# Nanobody mutations at the surface of a PRC-barrel protein

The surface this nanobody covers, on a PRC-barrel domain-containing protein from the Terrabacteria group, combines strands rich in arginine and nonpolar residues, hydrophobic loop segments, and helical positions bearing acidic side chains and a methionine. All structures and binding outcomes here come from computation, not measurement.

Target sequence: MTTTTTTHPDATGPVLRLRPPRPVARTRGSLHILDVRDDLSRISRANGEIVGYVDRIDVAGGPAFRARRFVPAERRFVALPSVWSADDAVDMLRF

Starting nanobody: QLQLVESGGGLVQPGGSLRLSCEASGFIFGITGDGWYRQAPGKQRELVAFIFSPSYTYYADSVKGRFTISRDNAKNTVYLQMNSLRPEDTAIYYCAKYIWDPSSPPEDANVYWGKGTPVTVSS

A model of the two together, with the target as the first chain:
Amino acid sequence: MTTTTTTHPDATGPVLRLRPPRPVARTRGSLHILDVRDDLSRISRANGEIVGYVDRIDVAGGPAFRARRFVPAERRFVALPSVWSADDAVDMLRF
Amino acid sequence: QLQLVESGGGLVQPGGSLRLSCEASGFIFGITGDGWYRQAPGKQRELVAFIFSPSYTYYADSVKGRFTISRDNAKNTVYLQMNSLRPEDTAIYYCAKYIWDPSSPPEDANVYWGKGTPVTVSS
């Protein structure tokens, strides 16, 4: 029994294609964003100083994003208000 | 007991201005931040502006250049100056106070909400 598949394997080119690596780091304004997990990004200044993290949190209505800022005077992180966009959460770390 | 009282909402024509106020009463201790949220019918509540002590502000992209958050610590009052109002700014506006208590080291704030003040932008 002959089975015909119309995937066009010859026209698609590579049989074994290495996918380009996902971007691991990007910038927004003066901040550098490193995606360390699907739900966690580390945020630093250009000089490498870590200013905080952004979490993705599943809530009613869809994913929310929450920045956690390090406050050196208090030697602790504080969780800033959640927002509906990862970039907005990063913007909350621009002090 | 901390209580928040909003005022300044109302009906305004497109292009107009309103100034919302949120006065806090009660004891406040610790790291503080203040936010204005809004919720239109059928939509999720969204952060509009936030001010984190000592002097940093955040604005949602939809309001940048039109809205200004400010604090008067002597009056324990937070303001939202809303200029160039548009019909899509129609919502109930809520103030929120975030207090990070230093005696317990959780990352999360205690969050206190006002009752909301309605803003309607319509011809």

Numbering is sequential along each chain, without an antibody scheme. Mutations are always in the binder, and each design is built on and compared with the current lead, initially the starting nanobody.

## Y58->M/E107->D

Predicted affinity is far lower with Y58->M/E107->D. In CDR2, Y58 hydrogen-bonds to target D88 and rests against M92. In CDR3, E107 forms a salt bridge with target R68, touches F77 and pairs its backbone with that of A79. The mutant has no reliable pose, and either the lost ring or the shorter acid could be responsible.

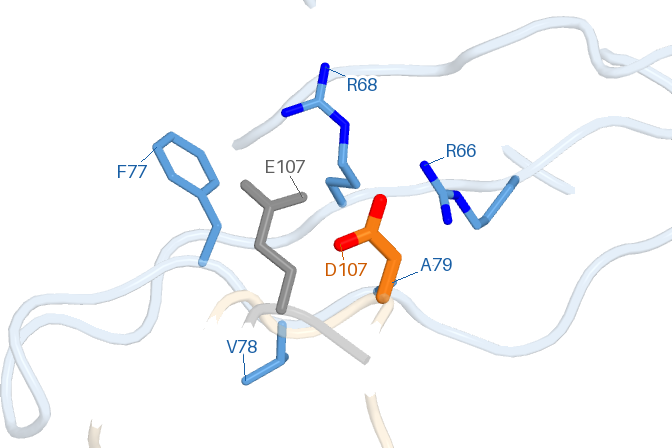
E107->D overlaid on the earlier pose near target R68, F77 and A79, with the old side chain gray, the new one orange and target residues blue. Throughout, dashed lines are the polar contacts of just the one model drawn; the description keeps to bonds found in a majority of the models.

## Y58->H/Y98->L

Y58->H/Y98->L is predicted to bind far worse. It replaces both the tyrosine on target D88 and M92 and the CDR3 tyrosine on target P81. Aromatic faces pack well against proline, so leucine may be a poor substitute, but no dependable pose emerges and the two effects cannot be separated.

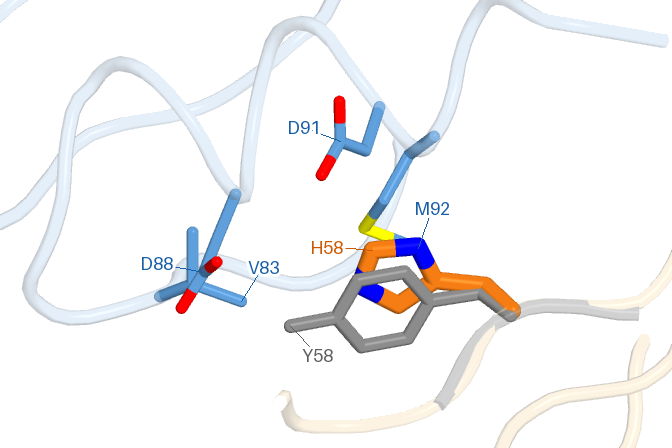
Y58->H overlaid on the earlier pose beside target V83, D88, D91 and M92.

## P102->S

P102->S leaves predicted affinity about the same. This CDR3 proline only grazes target E74 and R76, and serine makes no consistent contact, so little seems to be at stake. The mutation is not kept.

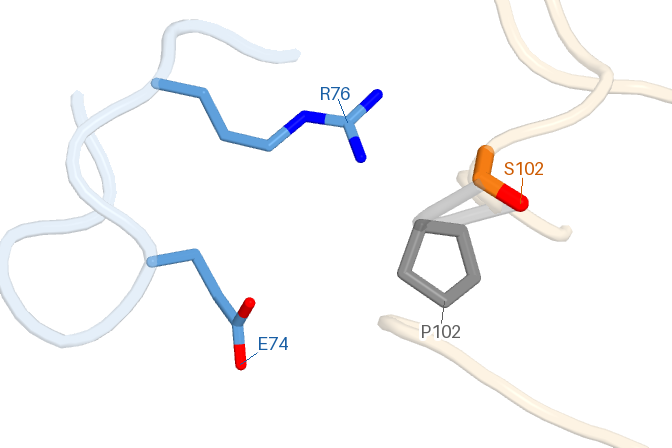
P102->S near target E74 and R76.

## Y98->F/E107->K

The Y98->F/E107->K design underperforms severely in silico. Phenylalanine retains the ring that meets target P81 but drops the hydroxyl, while lysine reverses the charge facing target R68. Repulsion is a plausible cause, though the mutations come together and the new pose is uncertain.

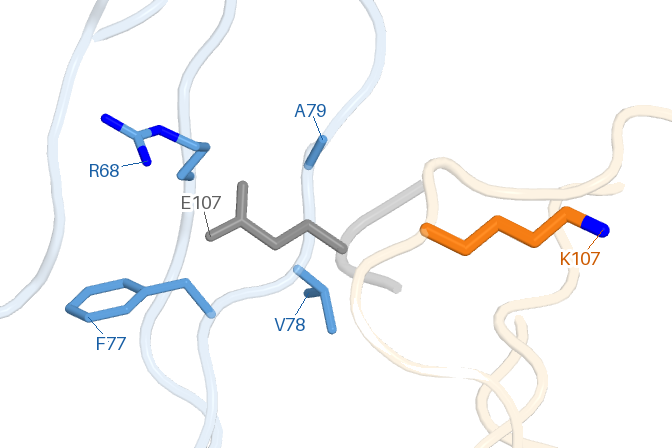
E107->K with target R68, F77, V78 and A79.

## Y56->G/P102->L

Y56->G/P102->L is predicted to be very harmful. Glycine removes the CDR2 side chain lying against target R94 and F95, and leucine replaces a rigid proline near target E74. Both loops may become more flexible, but there is no trustworthy pose in which to check.

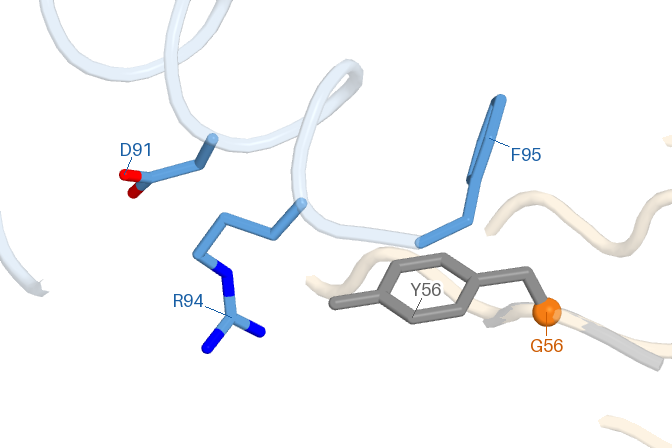
Y56->G overlaid on the earlier pose beside target D91, R94 and F95.

## F50->L

F50->L alone makes predicted affinity far lower. The CDR2 phenylalanine sits against target P81 and M92, and with leucine the binder cannot be placed reliably. Hydrophobicity alone appears insufficient here: the size and flatness of the ring probably matter.

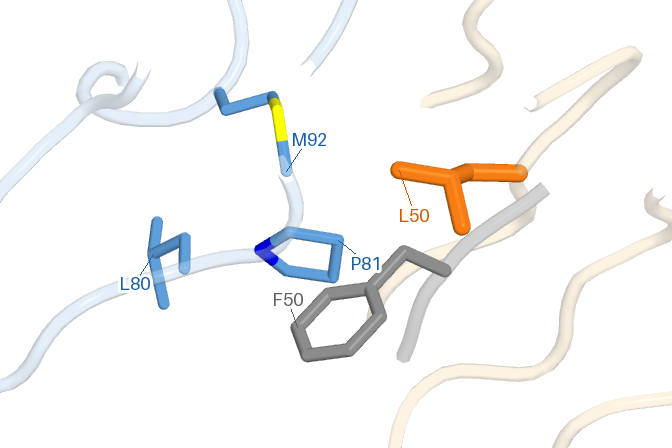
F50->L with target L80, P81 and M92.

## F52->M/Y58->R

With F52->M/Y58->R, the nanobody is predicted to bind much worse. CDR2 gives up the ring covering target V78 and L80 and the ring on target D88 and M92. Arginine could in principle pair with that aspartate, but no convincing pose results. Flexible chains may fill these sites less well than rings.

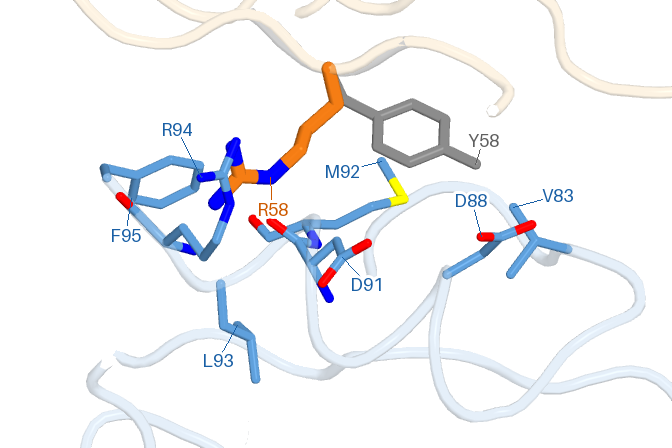
Y58->R overlaid on the earlier pose near target V83, D88, D91 and M92.

## P102->S/P106->S

P102->S/P106->S outperforms the starting nanobody in silico and becomes the current lead. Both CDR3 prolines lie at the fringe of the interface. After mutation, S102 hydrogen-bonds to target E74, while S106 only brushes target R76. Since P102->S alone is neutral, the gain seems to need P106->S, by itself or in combination, perhaps because the loop can settle differently.

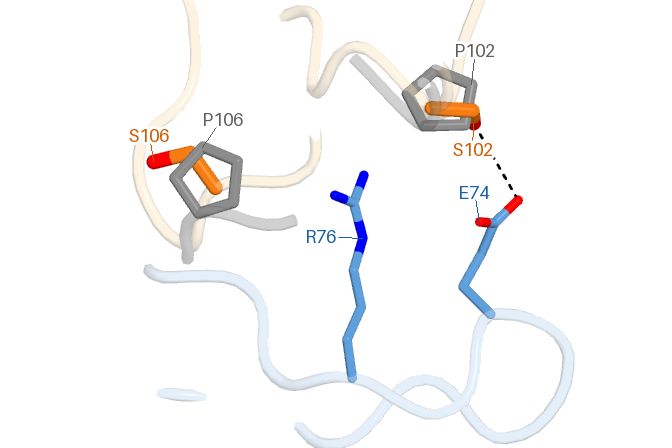
P102->S/P106->S with target E74 and R76.

## F52->I/Y58->G

Predicted affinity is far lower for F52->I/Y58->G. In the current lead, F52 contacts target R69, V78 and L80, and Y58 covers target D88, D91 and M92. The mutant's placement is unresolved, but branched isoleucine and side-chain-free glycine probably sacrifice much of that packing.

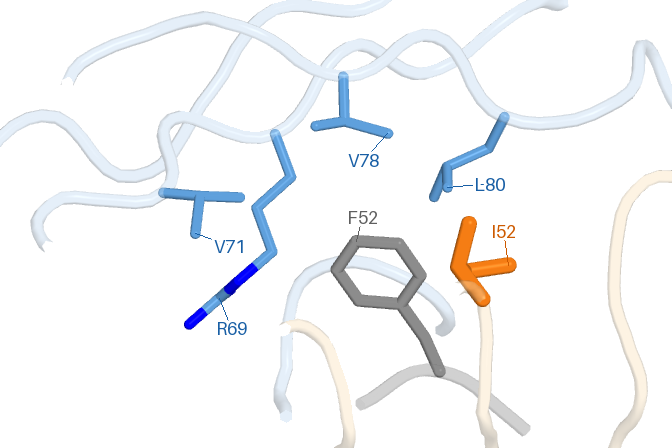
F52->I with target R69, V71, V78 and L80.

## F50->Y

F50->Y is predicted to be strongly harmful. It adds only a hydroxyl to the ring on target P81 and M92, yet no reliable pose remains. Together with the leucine result, this suggests a closely fitted nonpolar site that suits phenylalanine specifically.

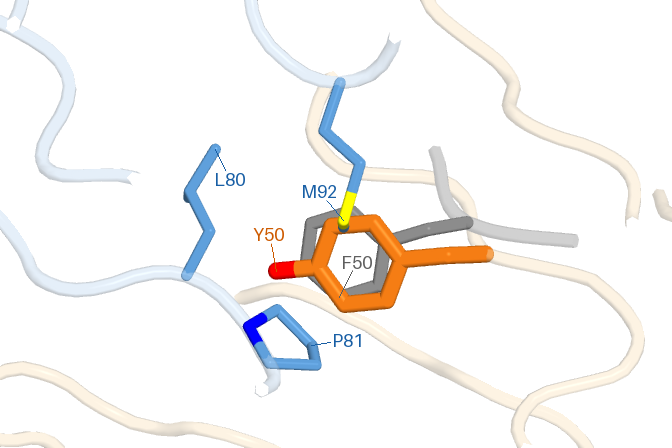
F50->Y with target L80, P81 and M92.

## T57->I/Y58->W

T57->I/Y58->W is predicted to bind better, and both mutations carry forward. Tryptophan keeps contact with target D88 and M92 and reaches V83, while binder position 57 stays peripheral, skimming target F95 instead of R94. Elsewhere, binder L47 loses target M92 and binder F52 loses target L80. Added nonpolar surface may help, but neither mutation can be credited alone.

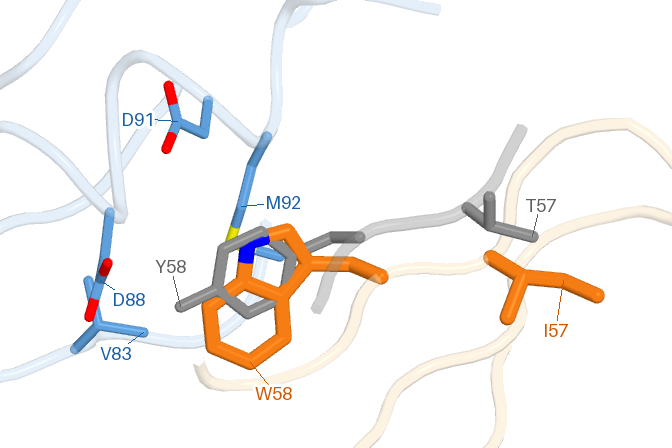
T57->I/Y58->W with target V83, D88, D91 and M92.

## S102->G

S102->G underperforms the current lead in silico. Serine by now makes only glancing contact with target E74 and R76, and glycine just brushes the latter. However, the neighboring binder residue D101 loses its backbone hydrogen bond to target R76, suggesting that glycine loosens the loop.

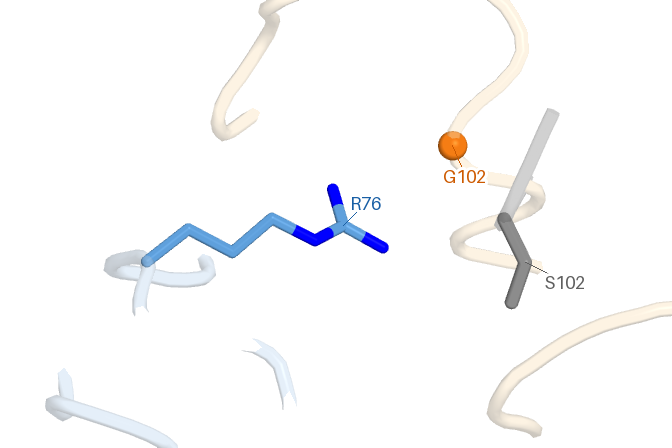
S102->G near target R76, with the old binder overlaid on the new pose.

## E107->M

E107->M is predicted to be harmless but brings no gain, so glutamate stays. Methionine gives up the salt bridge and instead lies along target R68, F77 and V78, preserving the backbone hydrogen bond with A79. Nonpolar packing apparently compensates for the missing charge.

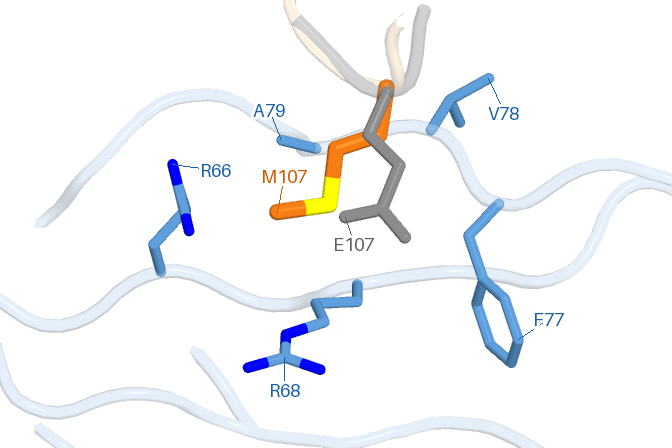
E107->M with target R66, R68, F77, V78 and A79.

## W58->H

Predicted affinity is lower with W58->H. Tryptophan spans target V83, D88 and M92, whereas histidine holds only M92. Binder L47 regains contact with that methionine, but this seems not to offset the smaller, more polar ring.

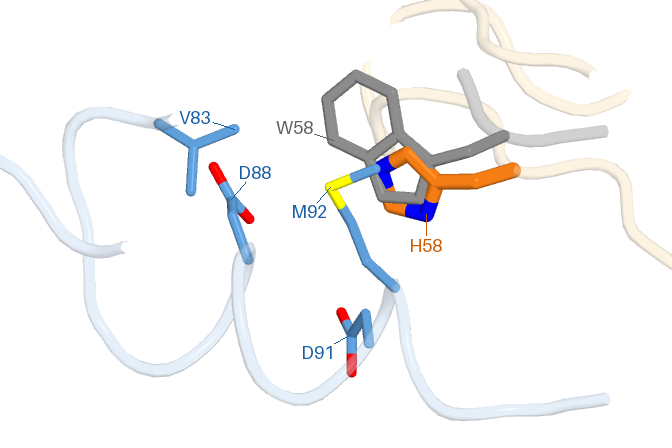
W58->H with target V83, D88, D91 and M92.

## S102->L/E107->S

S102->L/E107->S is predicted to bind far worse. Leucine adds nonpolar bulk near the charged target residues E74 and R76, and serine is probably too short to reach target R68 and F77 as glutamate and methionine do. Without a dependable pose, either explanation remains possible.

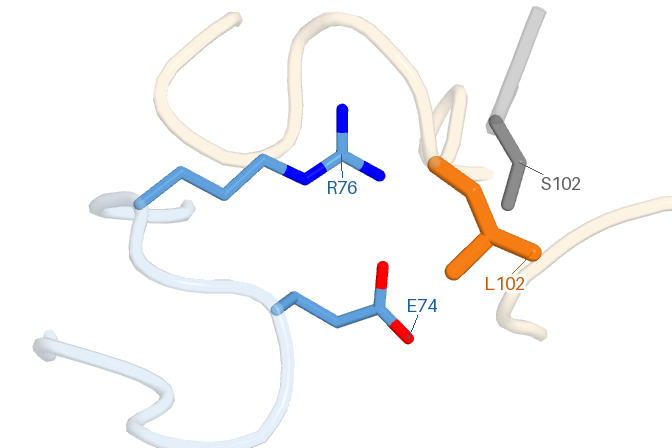
S102->L overlaid on the earlier pose near target E74 and R76.

## S102->D/S106->T

In silico, S102->D/S106->T underperforms by a wide margin. Both serines touch the target only lightly, and the mutant has no settled pose, so contacts explain little. Aspartate might repel target E74, or branched threonine might distort the loop beside target R76 and F77.

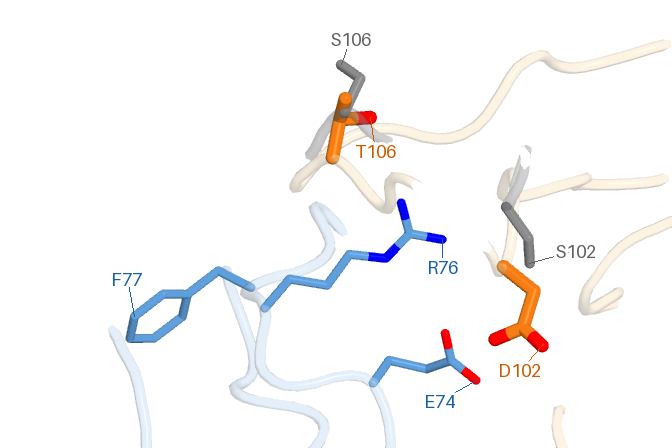
S102->D/S106->T overlaid on the earlier pose near target E74, R76 and F77.

## Y56->S

Y56->S is predicted to be helpful and joins the current lead. Tyrosine leans on target R69 and F95 and hydrogen-bonds to the M92 backbone; serine instead hydrogen-bonds to R69. Binder F52 exchanges target V71 for R69, V78 and L80, while framework R45 and L47 lose contacts with target W84 and V83, respectively. The smaller residue may let CDR2 seat better. Glycine here came with P102->L in an earlier background, so its result does not test size alone.

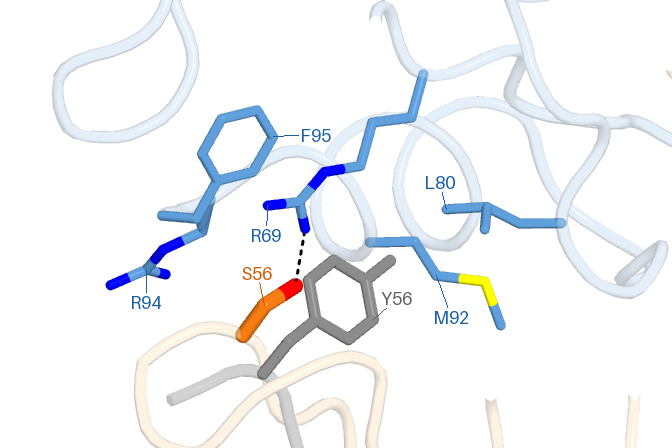
Y56->S with target R69, L80, M92, R94 and F95.

## W58->Y

Predicted affinity is higher with W58->Y, which is kept. The restored tyrosine covers target V83, D88 and M92, dropping tryptophan's contact with D91 and its hydrogen bond to the D88 backbone. Binder S56 loses its bond to target R69, but binder S55 gains backbone-mediated hydrogen bonding with target R94 and packing against F95. The benefit may therefore come from how the surrounding loop sits once S56 and I57 are present.

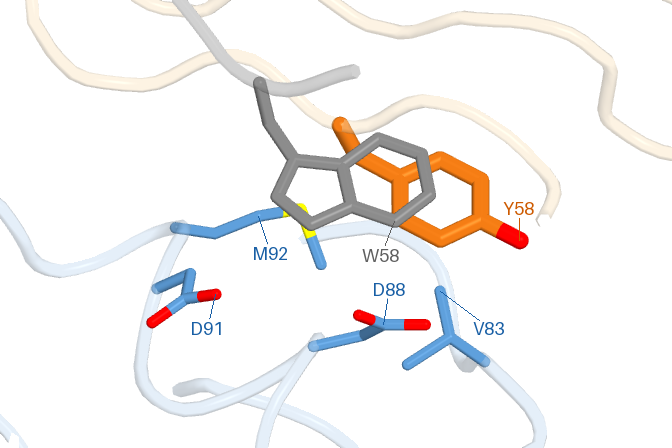
W58->Y with target V83, D88, D91 and M92.

## Y56->S/T57->I/P102->S/P106->S

The best design overall differs from the start by Y56->S/T57->I/P102->S/P106->S. It is predicted to bind far better, with a confidently modelled interface.

Final nanobody: QLQLVESGGGLVQPGGSLRLSCEASGFIFGITGDGWYRQAPGKQRELVAFIFSPSSIYYADSVKGRFTISRDNAKNTVYLQMNSLRPEDTAIYYCAKYIWDSSSPSEDANVYWGKGTPVTVSS

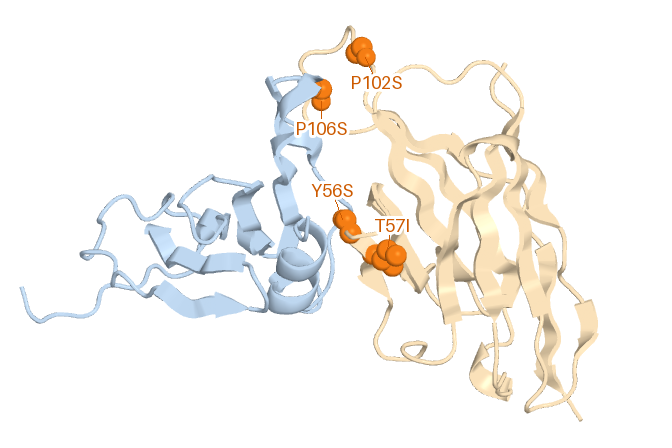
The final complex, with the target pale blue, the binder pale orange and side chains that differ from the start as orange spheres.

## What this target wants from a binder

The predictions favor aromatic side chains over the target's hydrophobic patch: binder F50 on target P81, F52 on target V78 and L80, and a large ring at 58 on target V83, D88 and M92, preferably tyrosine in the final setting. Binder Y98 and W100 cover the same patch, although W100 is never varied, and F52 and Y98 change only in paired mutations.

Around this core, they favor serine at binder position 56 and the serine pair at 102 and 106, with the CDR3 backbone hydrogen-bonding to target R76. I57 is retained, but its own contribution is unknown. Position 107 appears to need reach toward target R68 and F77 more than charge, since glutamate and methionine both serve.

The clearest things to avoid are leucine or tyrosine at 50, histidine at 58 and glycine at 102. Short or positive residues at 107, nonaromatic residues at 52 or 58, and leucine or aspartate at 102 also accompany much lower predicted affinity, though always alongside another mutation.